# Tuning a minibinder against transcription initiation factor IIB

The target is a putative transcription initiation factor IIB from Bilateria, possibly a single domain of it.

Target sequence: MSSPGAGPSKARNRRSPISVAAAAIYMASQASDQKRSQKEIGDIAGVADVTIRQSYKLIYPRANELFPADFKFQTRVEDLPPP

Starting minibinder, 94 residues: QFRVETYSEAASEAIEALSSDGISRDELSEFFKRMDRAFRSAEERGASNRERLEVFSDLAADDLDSNPLFTKLFDLARLAYELIVEEEEEEEEE

In silico complex, binder last:
Amino acid sequence: MSSPGAGPSKARNRRSPISVAAAAIYMASQASDQKRSQKEIGDIAGVADVTIRQSYKLIYPRANELFPADFKFQTRVEDLPPP
Amino acid sequence: QFRVETYSEAASEAIEALSSDGISRDELSEFFKRMDRAFRSAEERGASNRERLEVFSDLAADDLDSNPLFTKLFDLARLAYELIVEEEEEEEEE
């Protein structure tokens, strides 16, 4: 005996799109030749560096899906700063 | 992931946009302001994760009159948001 369909009741569990964008841009900047800190990105984006770090914690383990291991950058995926 | 080439291209282009020869600090600030403006209506409506992804897709597609570096950053941000949304939805299912 199973219930049909999930309701749309848990909308509050999602991350802010801007915080996620800031975290992704932070990660890409660390792979670039002009690295920027989480605080600098947060100041630019108008978000707290804590929220950037929380989003970065979620994407960091999946960096291979954004930055494949055979793709050469200034900084390798495995050398990206840990959260 | 077999479509690695697509993600790799978005990441490479975003890294180039963030490099010293690419996007300036002021342009990057404008990028985030465009995101804030684009998501404003969706936030006021209590948009779902799917609706937020549609906003990302519209921004990434609307590059003809904007800085082409913004499109590269929107694509990276969209992919990162997709990963997080996918994980959050899986964690909510028991």
């Amino acid at each position: 005996m199973s219930s049909p369909g999930a309701g749309p009741s848990k909308a509050r569990n999602r991350r802010s799109p801007i915080s996620v964008a800031a975290a992704a841009i932070y990660m890409a900047s660390q792979a670039s030749d002009q690295k920027r800190s989480q605080k600098e990105i947060g100041d630019i984006a108008g978000v707290a560096d804590v929220t950037i770090r929380q989003s970065y914690k979620l994407i960091y383990p999946r960096a291979n899906e954004l930055f494949p291991a055979d793709f050469k950058f200034q900084t390798r995926v495995e050398d990206l700063p840990p959260p | 992931q077999f479509r690695v080439e697509t993600y790799s291209e978005a990441a490479s282009e975003a890294i180039e946009a963030l490099s010293s020869d690419g996007i300036s600090r002021d342009e990057l600030s404008e990028f985030f302001k465009r995101m804030d403006r684009a998501f404003r209506s969706a936030e006021e409506r209590g948009a779902s994760n799917r609706e937020r992804l549609e906003v990302f897709s519209d921004l990434a597609a609307d590059d003809l009159d904007s800085n082409p570096l913004f499109t590269k950053l929107f694509d990276l941000a969209r992919l990162a948001y997709e990963l997080i949304v996918e994980e959050e939805e899986e964690e909510e299912e028991e």

The site is largely helical and nonpolar. Binder helix 1 lies against target A28, F67 and F71, helix 2 covers target P17, I18, I25 and I44, and helix 4 meets target V20, L58 and L66. Charged target residues, including R15, D33 and R62, border this surface.

All structures and outcomes here come from computed models of the complex, not from measurements. Each candidate is made from the baseline, the best design so far, and compared with it. Residues belong to the binder unless marked as the target's.

## 1. I15V and L83I

In helix 1, I15 rests against target A28, A31, S32, F67 and F73, while L83 in helix 4 meets target R62 and L66. Predicted binding is unchanged. V15 trades target F73 for F71 and I83 keeps both partners, so these similar side chains seem to do similar work.

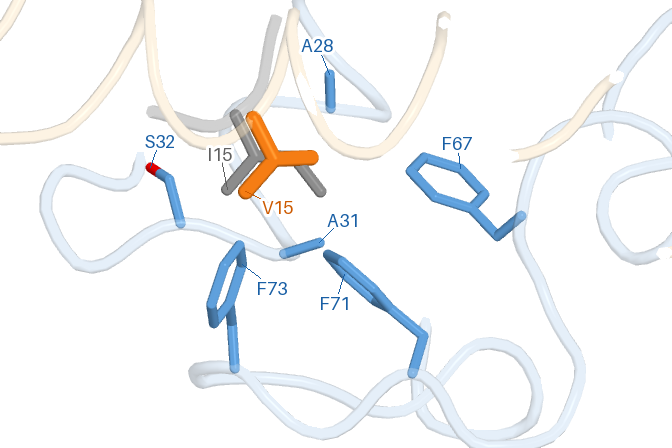
I15V beside target A28, F67, F71 and F73, with the old side chain gray, the new one orange and target residues blue. The close-ups each come from a single predicted structure, whose polar contacts are dashed; the discussion ignores those that don't recur across predictions.

## 2. S19L, A80M and E92S

Loop residue S19 hydrogen-bonds to target D33. In helix 4, A80 grazes target V20, A24 and I59, and E92 grazes target K10. The candidate ranks level with the baseline. L19 contacts target S32, D33 and F73, M80 reaches target I59 and L66, and S92 disengages. Added packing may offset the lost hydrogen bond.

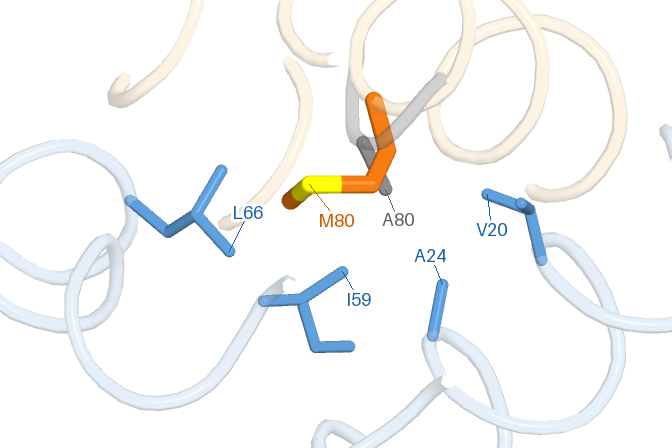
A80M with target V20, A24, I59 and L66.

## 3. F32L and E86Q

F32 in helix 2 spans target A21, A22, I25, I44 and A45, and E86 in helix 4 forms a salt bridge with target R62. Predicted binding is reduced. L32 retains only target I44 and A45, while Q86 has no lasting partner. Either the smaller nonpolar footprint or the missing charge pair could be responsible.

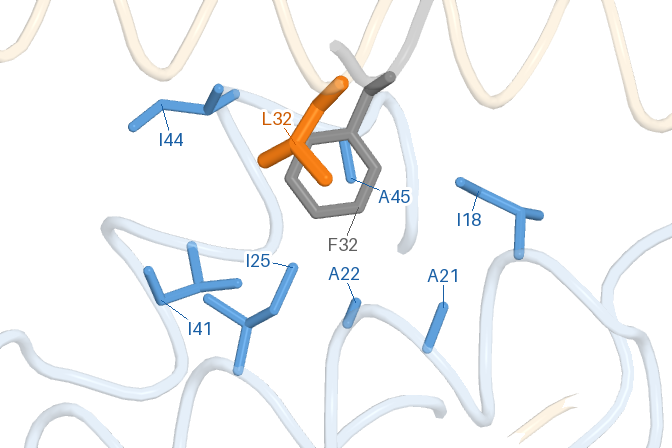
F32L among target A21, A22, I25, I44 and A45.

## 4. L79K and E88M

Both helix 4 residues make only glancing contact, L79 with target L66 and E88 with target N13. The predicted effect is positive, and both edits enter the baseline. K79 now lies against target L66, and M88 against target R15. Arginine has a nonpolar stem beneath its charged tip, which may suit a flexible methionine, although neither edit is tested alone.

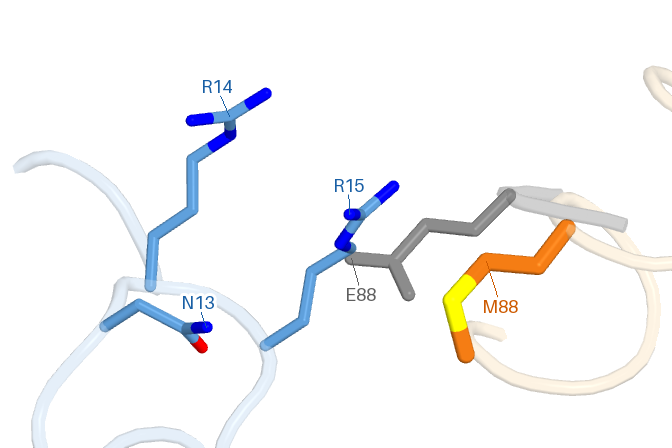
E88M near target N13, R14 and R15.

## 5. A11I, R25Q and L83Y

A11 in helix 1 touches target F67, R25 in helix 2 touches target I44, and L83 meets target R62, E65 and L66. The ranking holds steady. I11 adds target M27 and A28, Q25 keeps its partner, and Y83 retains only target R62. Extra contact at one helix may balance lost contact at another.

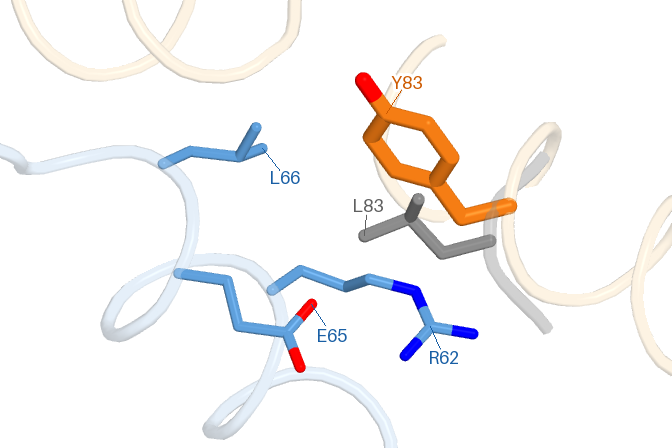
L83Y beside target R62, E65 and L66.

## 6. F31N and L76R

F31 in helix 2 leans on target I25, and L76 in helix 4 on target A24. The predicted effect is neutral. N31 loses contact, but R76 hydrogen-bonds to the backbone of target L66 and meets target F67. Together with a new salt bridge from R25 to target E40, this may compensate for the missing ring.

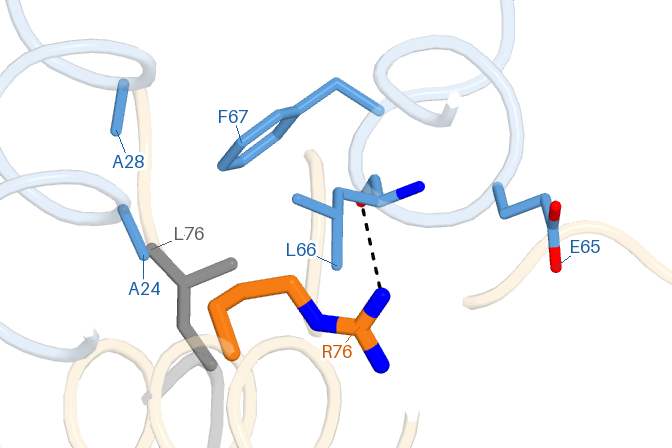
L76R with target A24, L66 and F67.

## 7. L28A and E43R

On helix 2, L28 contacts target I44, while E43 only skims target A11. There is no clear predicted gain or loss. A28 still reaches target I44, and R43 finds no stable partner, suggesting that neither original side chain is essential.

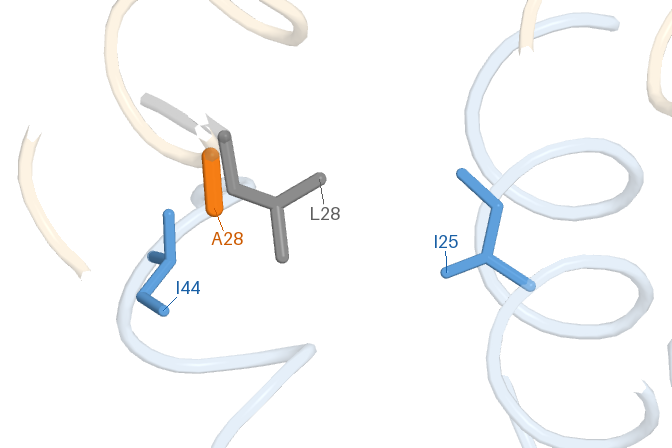
L28A next to target I25 and I44.

## 8. S12P, L83I and I84V

S12 in helix 1 brushes target F71 and F73. In helix 4, L83 meets target R62, E65 and L66, and I84 meets target R15, V20, L58 and I59. This candidate ranks higher, so all three edits are carried forward.

P12 settles against target P68 and F71. I83 exchanges target E65 for I59, which the shorter V84 releases. Proline's nonpolar ring plausibly suits the aromatic patch, and positions 83 and 84 may fit better as a pair. L83I also appeared in the neutral candidate 1, so it may be insufficient alone.

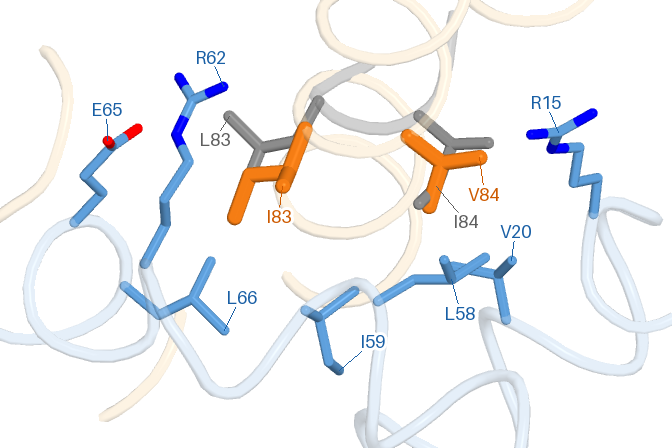
I84V and L83I among target V20, L58, I59, R62 and L66.

## 9. A11V and M88E

A11 sits on target F67, and M88 on target R15. The result is a predicted loss. V11 adds target L66, but E88 only skirts target N13, R14 and R15, and the baseline's salt bridge from E91 to target R15 disappears. Since candidate 5 tolerated isoleucine at position 11, removing methionine is the likelier cause. An opposite charge nearby does not guarantee a salt bridge.

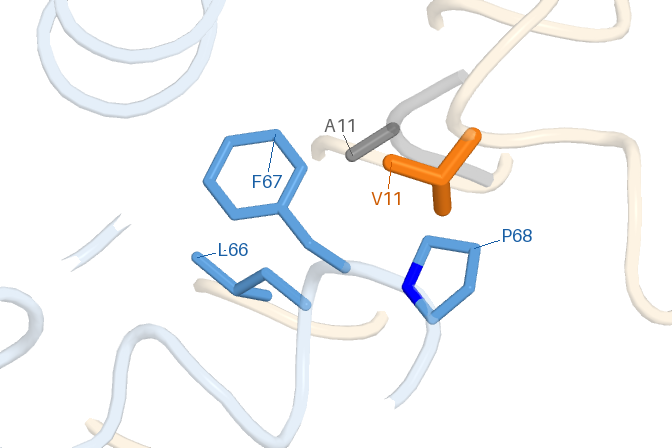
A11V beside target L66, F67 and P68.

## 10. M35L and E87R

M35 in helix 2 covers target I18 and A21, while E87 in helix 4 grazes target R62. Predicted binding stays about the same. L35 draws back from both partners, whereas R87 lies against target L58 and hydrogen-bonds to its backbone. The two effects may cancel.

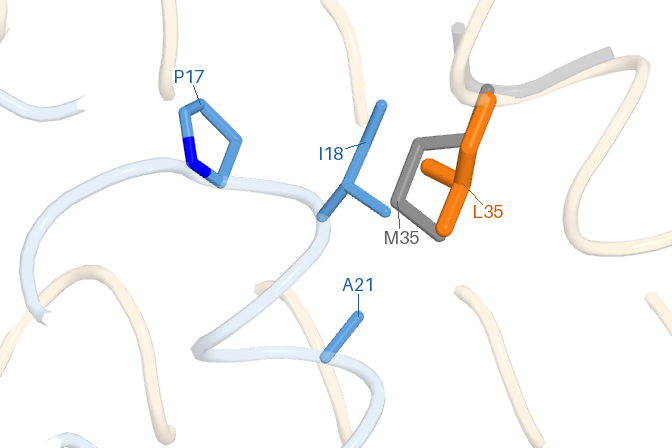
M35L with target P17, I18 and A21.

## 11. A14G, V84W and E91D

A14 in helix 1 has no regular partner, V84 contacts target R15, V20 and L58, and E91 in helix 4 pairs with target R15. The candidate ranks lower. G14 remains out of contact and W84 keeps the same neighbors, but the shorter D91 loses the salt bridge. The binder also shifts, and S20 loses its hydrogen bonds to target D33. Tryptophan's bulk, the broken charge pair and glycine's tendency to loosen helices are all plausible causes.

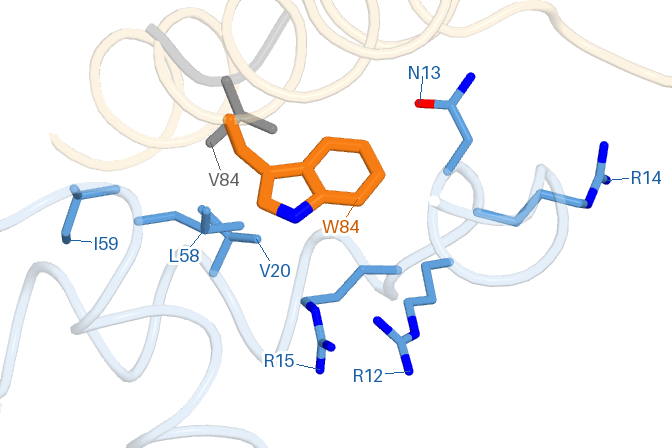
V84W near target R15, V20, L58 and I59.

## 12. R25E and S29R

Both helix 2 residues face target I44, R25 resting on it and S29 hardly reaching it. Predicted binding is unchanged. E25 keeps the contact despite its reversed charge, suggesting that charge matters little here. R29 meets target I44 and hydrogen-bonds to the backbone of target D43, without evident net benefit.

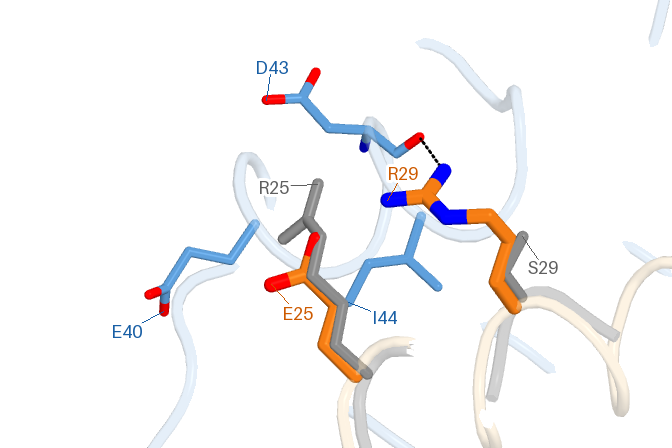
R25E and S29R beside target E40, D43 and I44.

## 13. L28F and S29R

L28 lies against target I44, which S29 touches lightly. The candidate ranks alongside the baseline. F28 extends to target I25 and R36, while R29 stays marginal this time. Elsewhere F32 loses target A21 and I83 loses target I59, so packing may simply be redistributed.

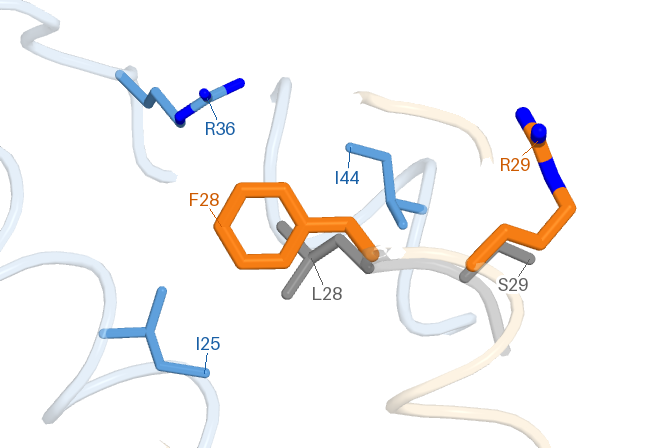
L28F and S29R with target I25, R36 and I44.

## 14. A10V, D36A and L76F

A10 in helix 1 makes no consistent contact. D36 in helix 2 forms a salt bridge with target R12 and touches target I18, while L76 meets target A24, I25 and L66. The predicted effect is negative. V10 stays unengaged, and F76 trades target I25 for A28 and F67. A36 cannot pair with target R12, and E91 also loses target R15, so the missing salt bridges are a reasonable suspect.

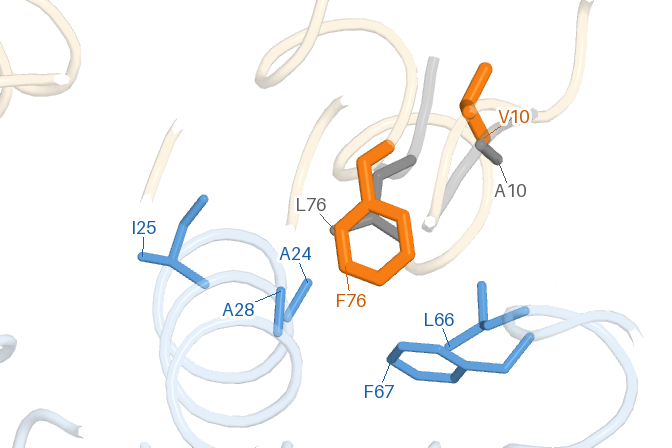
L76F and A10V with target A24, I25, A28, L66 and F67.

## 15. S8F, A11I and A77W

S8 in helix 1 has no firm contact in this baseline, A11 touches target F67, and A77 in helix 4 faces target A21. The predicted loss is large. F8 reaches target P68, and I11 keeps its partner. W77 contacts target P17, V20 and A21 and hydrogen-bonds to the backbone of target P17, yet I15, L18 and S20 each lose a contact. Tryptophan in an alanine's space may wedge the proteins apart, though the other edits could contribute.

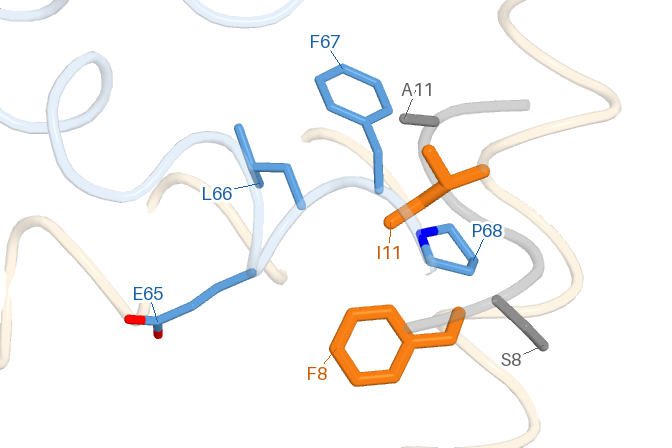
S8F and A11I near target E65, L66, F67 and P68.

## 16. R25E, F31H and P68R

R25 rests on target I44 and F31 on target I25, while the binder's P68, in helix 4, has no stable partner. The ranking is essentially unmoved. E25 keeps its contact, H31 only grazes target I25, and R68 stays unengaged. As in candidate 6, phenylalanine at position 31 appears replaceable.

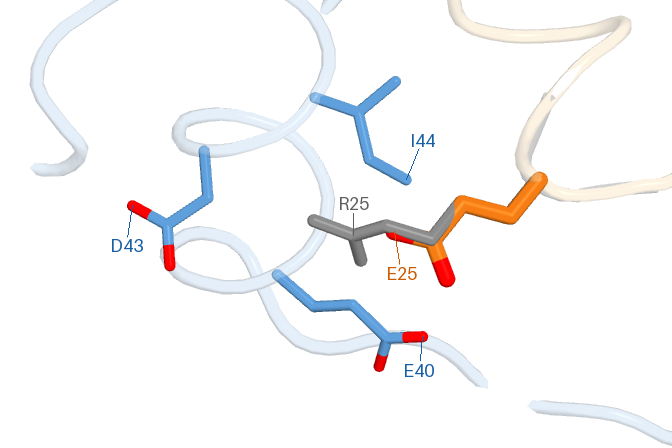
R25E next to target E40, D43 and I44.

## 17. F39T, V84L and E91K

F39 in helix 2 touches target P17, V84 meets target R15, V20 and L58, and E91 pairs with target R15. Predicted binding is reduced. T39 keeps its partner, but L84 loses target V20 and K91 disengages. Lysine cannot replace an acid opposite arginine, which may explain the loss, although the other two shape changes could also matter.

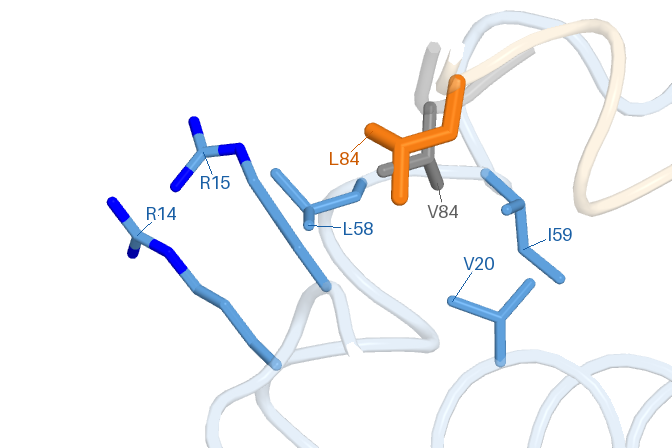
V84L among target R15, V20, L58 and I59.

## 18. F32M and F56W

F32 spreads across target A21, A22, I25, I41, I44 and A45, and F56 in helix 3 touches target P17. The predicted effect is neutral. W56 keeps its partner, while M32 retains only target A22 and A45. The contacts do not explain why this costs so little. In hindsight, candidate 3 may have suffered from E86Q or leucine's branched shape more than from losing the ring.

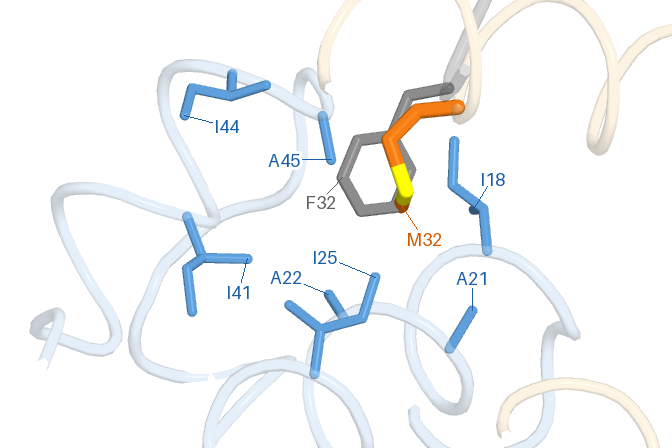
F32M with target A21, A22, I25, I41, I44 and A45.

## The resulting design

Candidate 8 is the best overall. It carries S12P, L79K, L83I, I84V and E88M, ranks higher than the starting design, and has a confidently predicted interface.

Final sequence: QFRVETYSEAAPEAIEALSSDGISRDELSEFFKRMDRAFRSAEERGASNRERLEVFSDLAADDLDSNPLFTKLFDLARKAYEIVVEEMEEEEEE

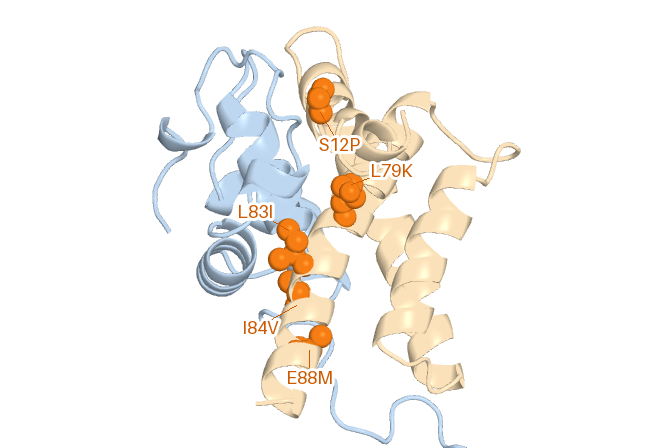
The whole final complex, with the target pale blue, the binder pale orange and side chains that differ from the start as orange spheres.

## What this target wants from a binder

The predictions favor a broad nonpolar face. I15 and L18 cover the area around target A28, F32 and M35 surround target A21, and F39, F56 and Y81 gather around target P17. The predicted gains come from two groups of edits: long, flexible K79 and M88 against target L66 and R15, then compact P12 by target F71 together with branched I83 and V84 by target I59 and L58.

Around that face, the models favor acids opposite arginines: D36 with target R12, E86 with target R62, and E91 with target R15. Every candidate that edits one of these ranks lower, though always with other edits present. Positions 25, 28 and 31 appear more forgiving.

The predictions argue against removing those salt bridges, returning position 88 to glutamate, or placing tryptophan at 77 or 84, where the smaller alanine and valine are favored.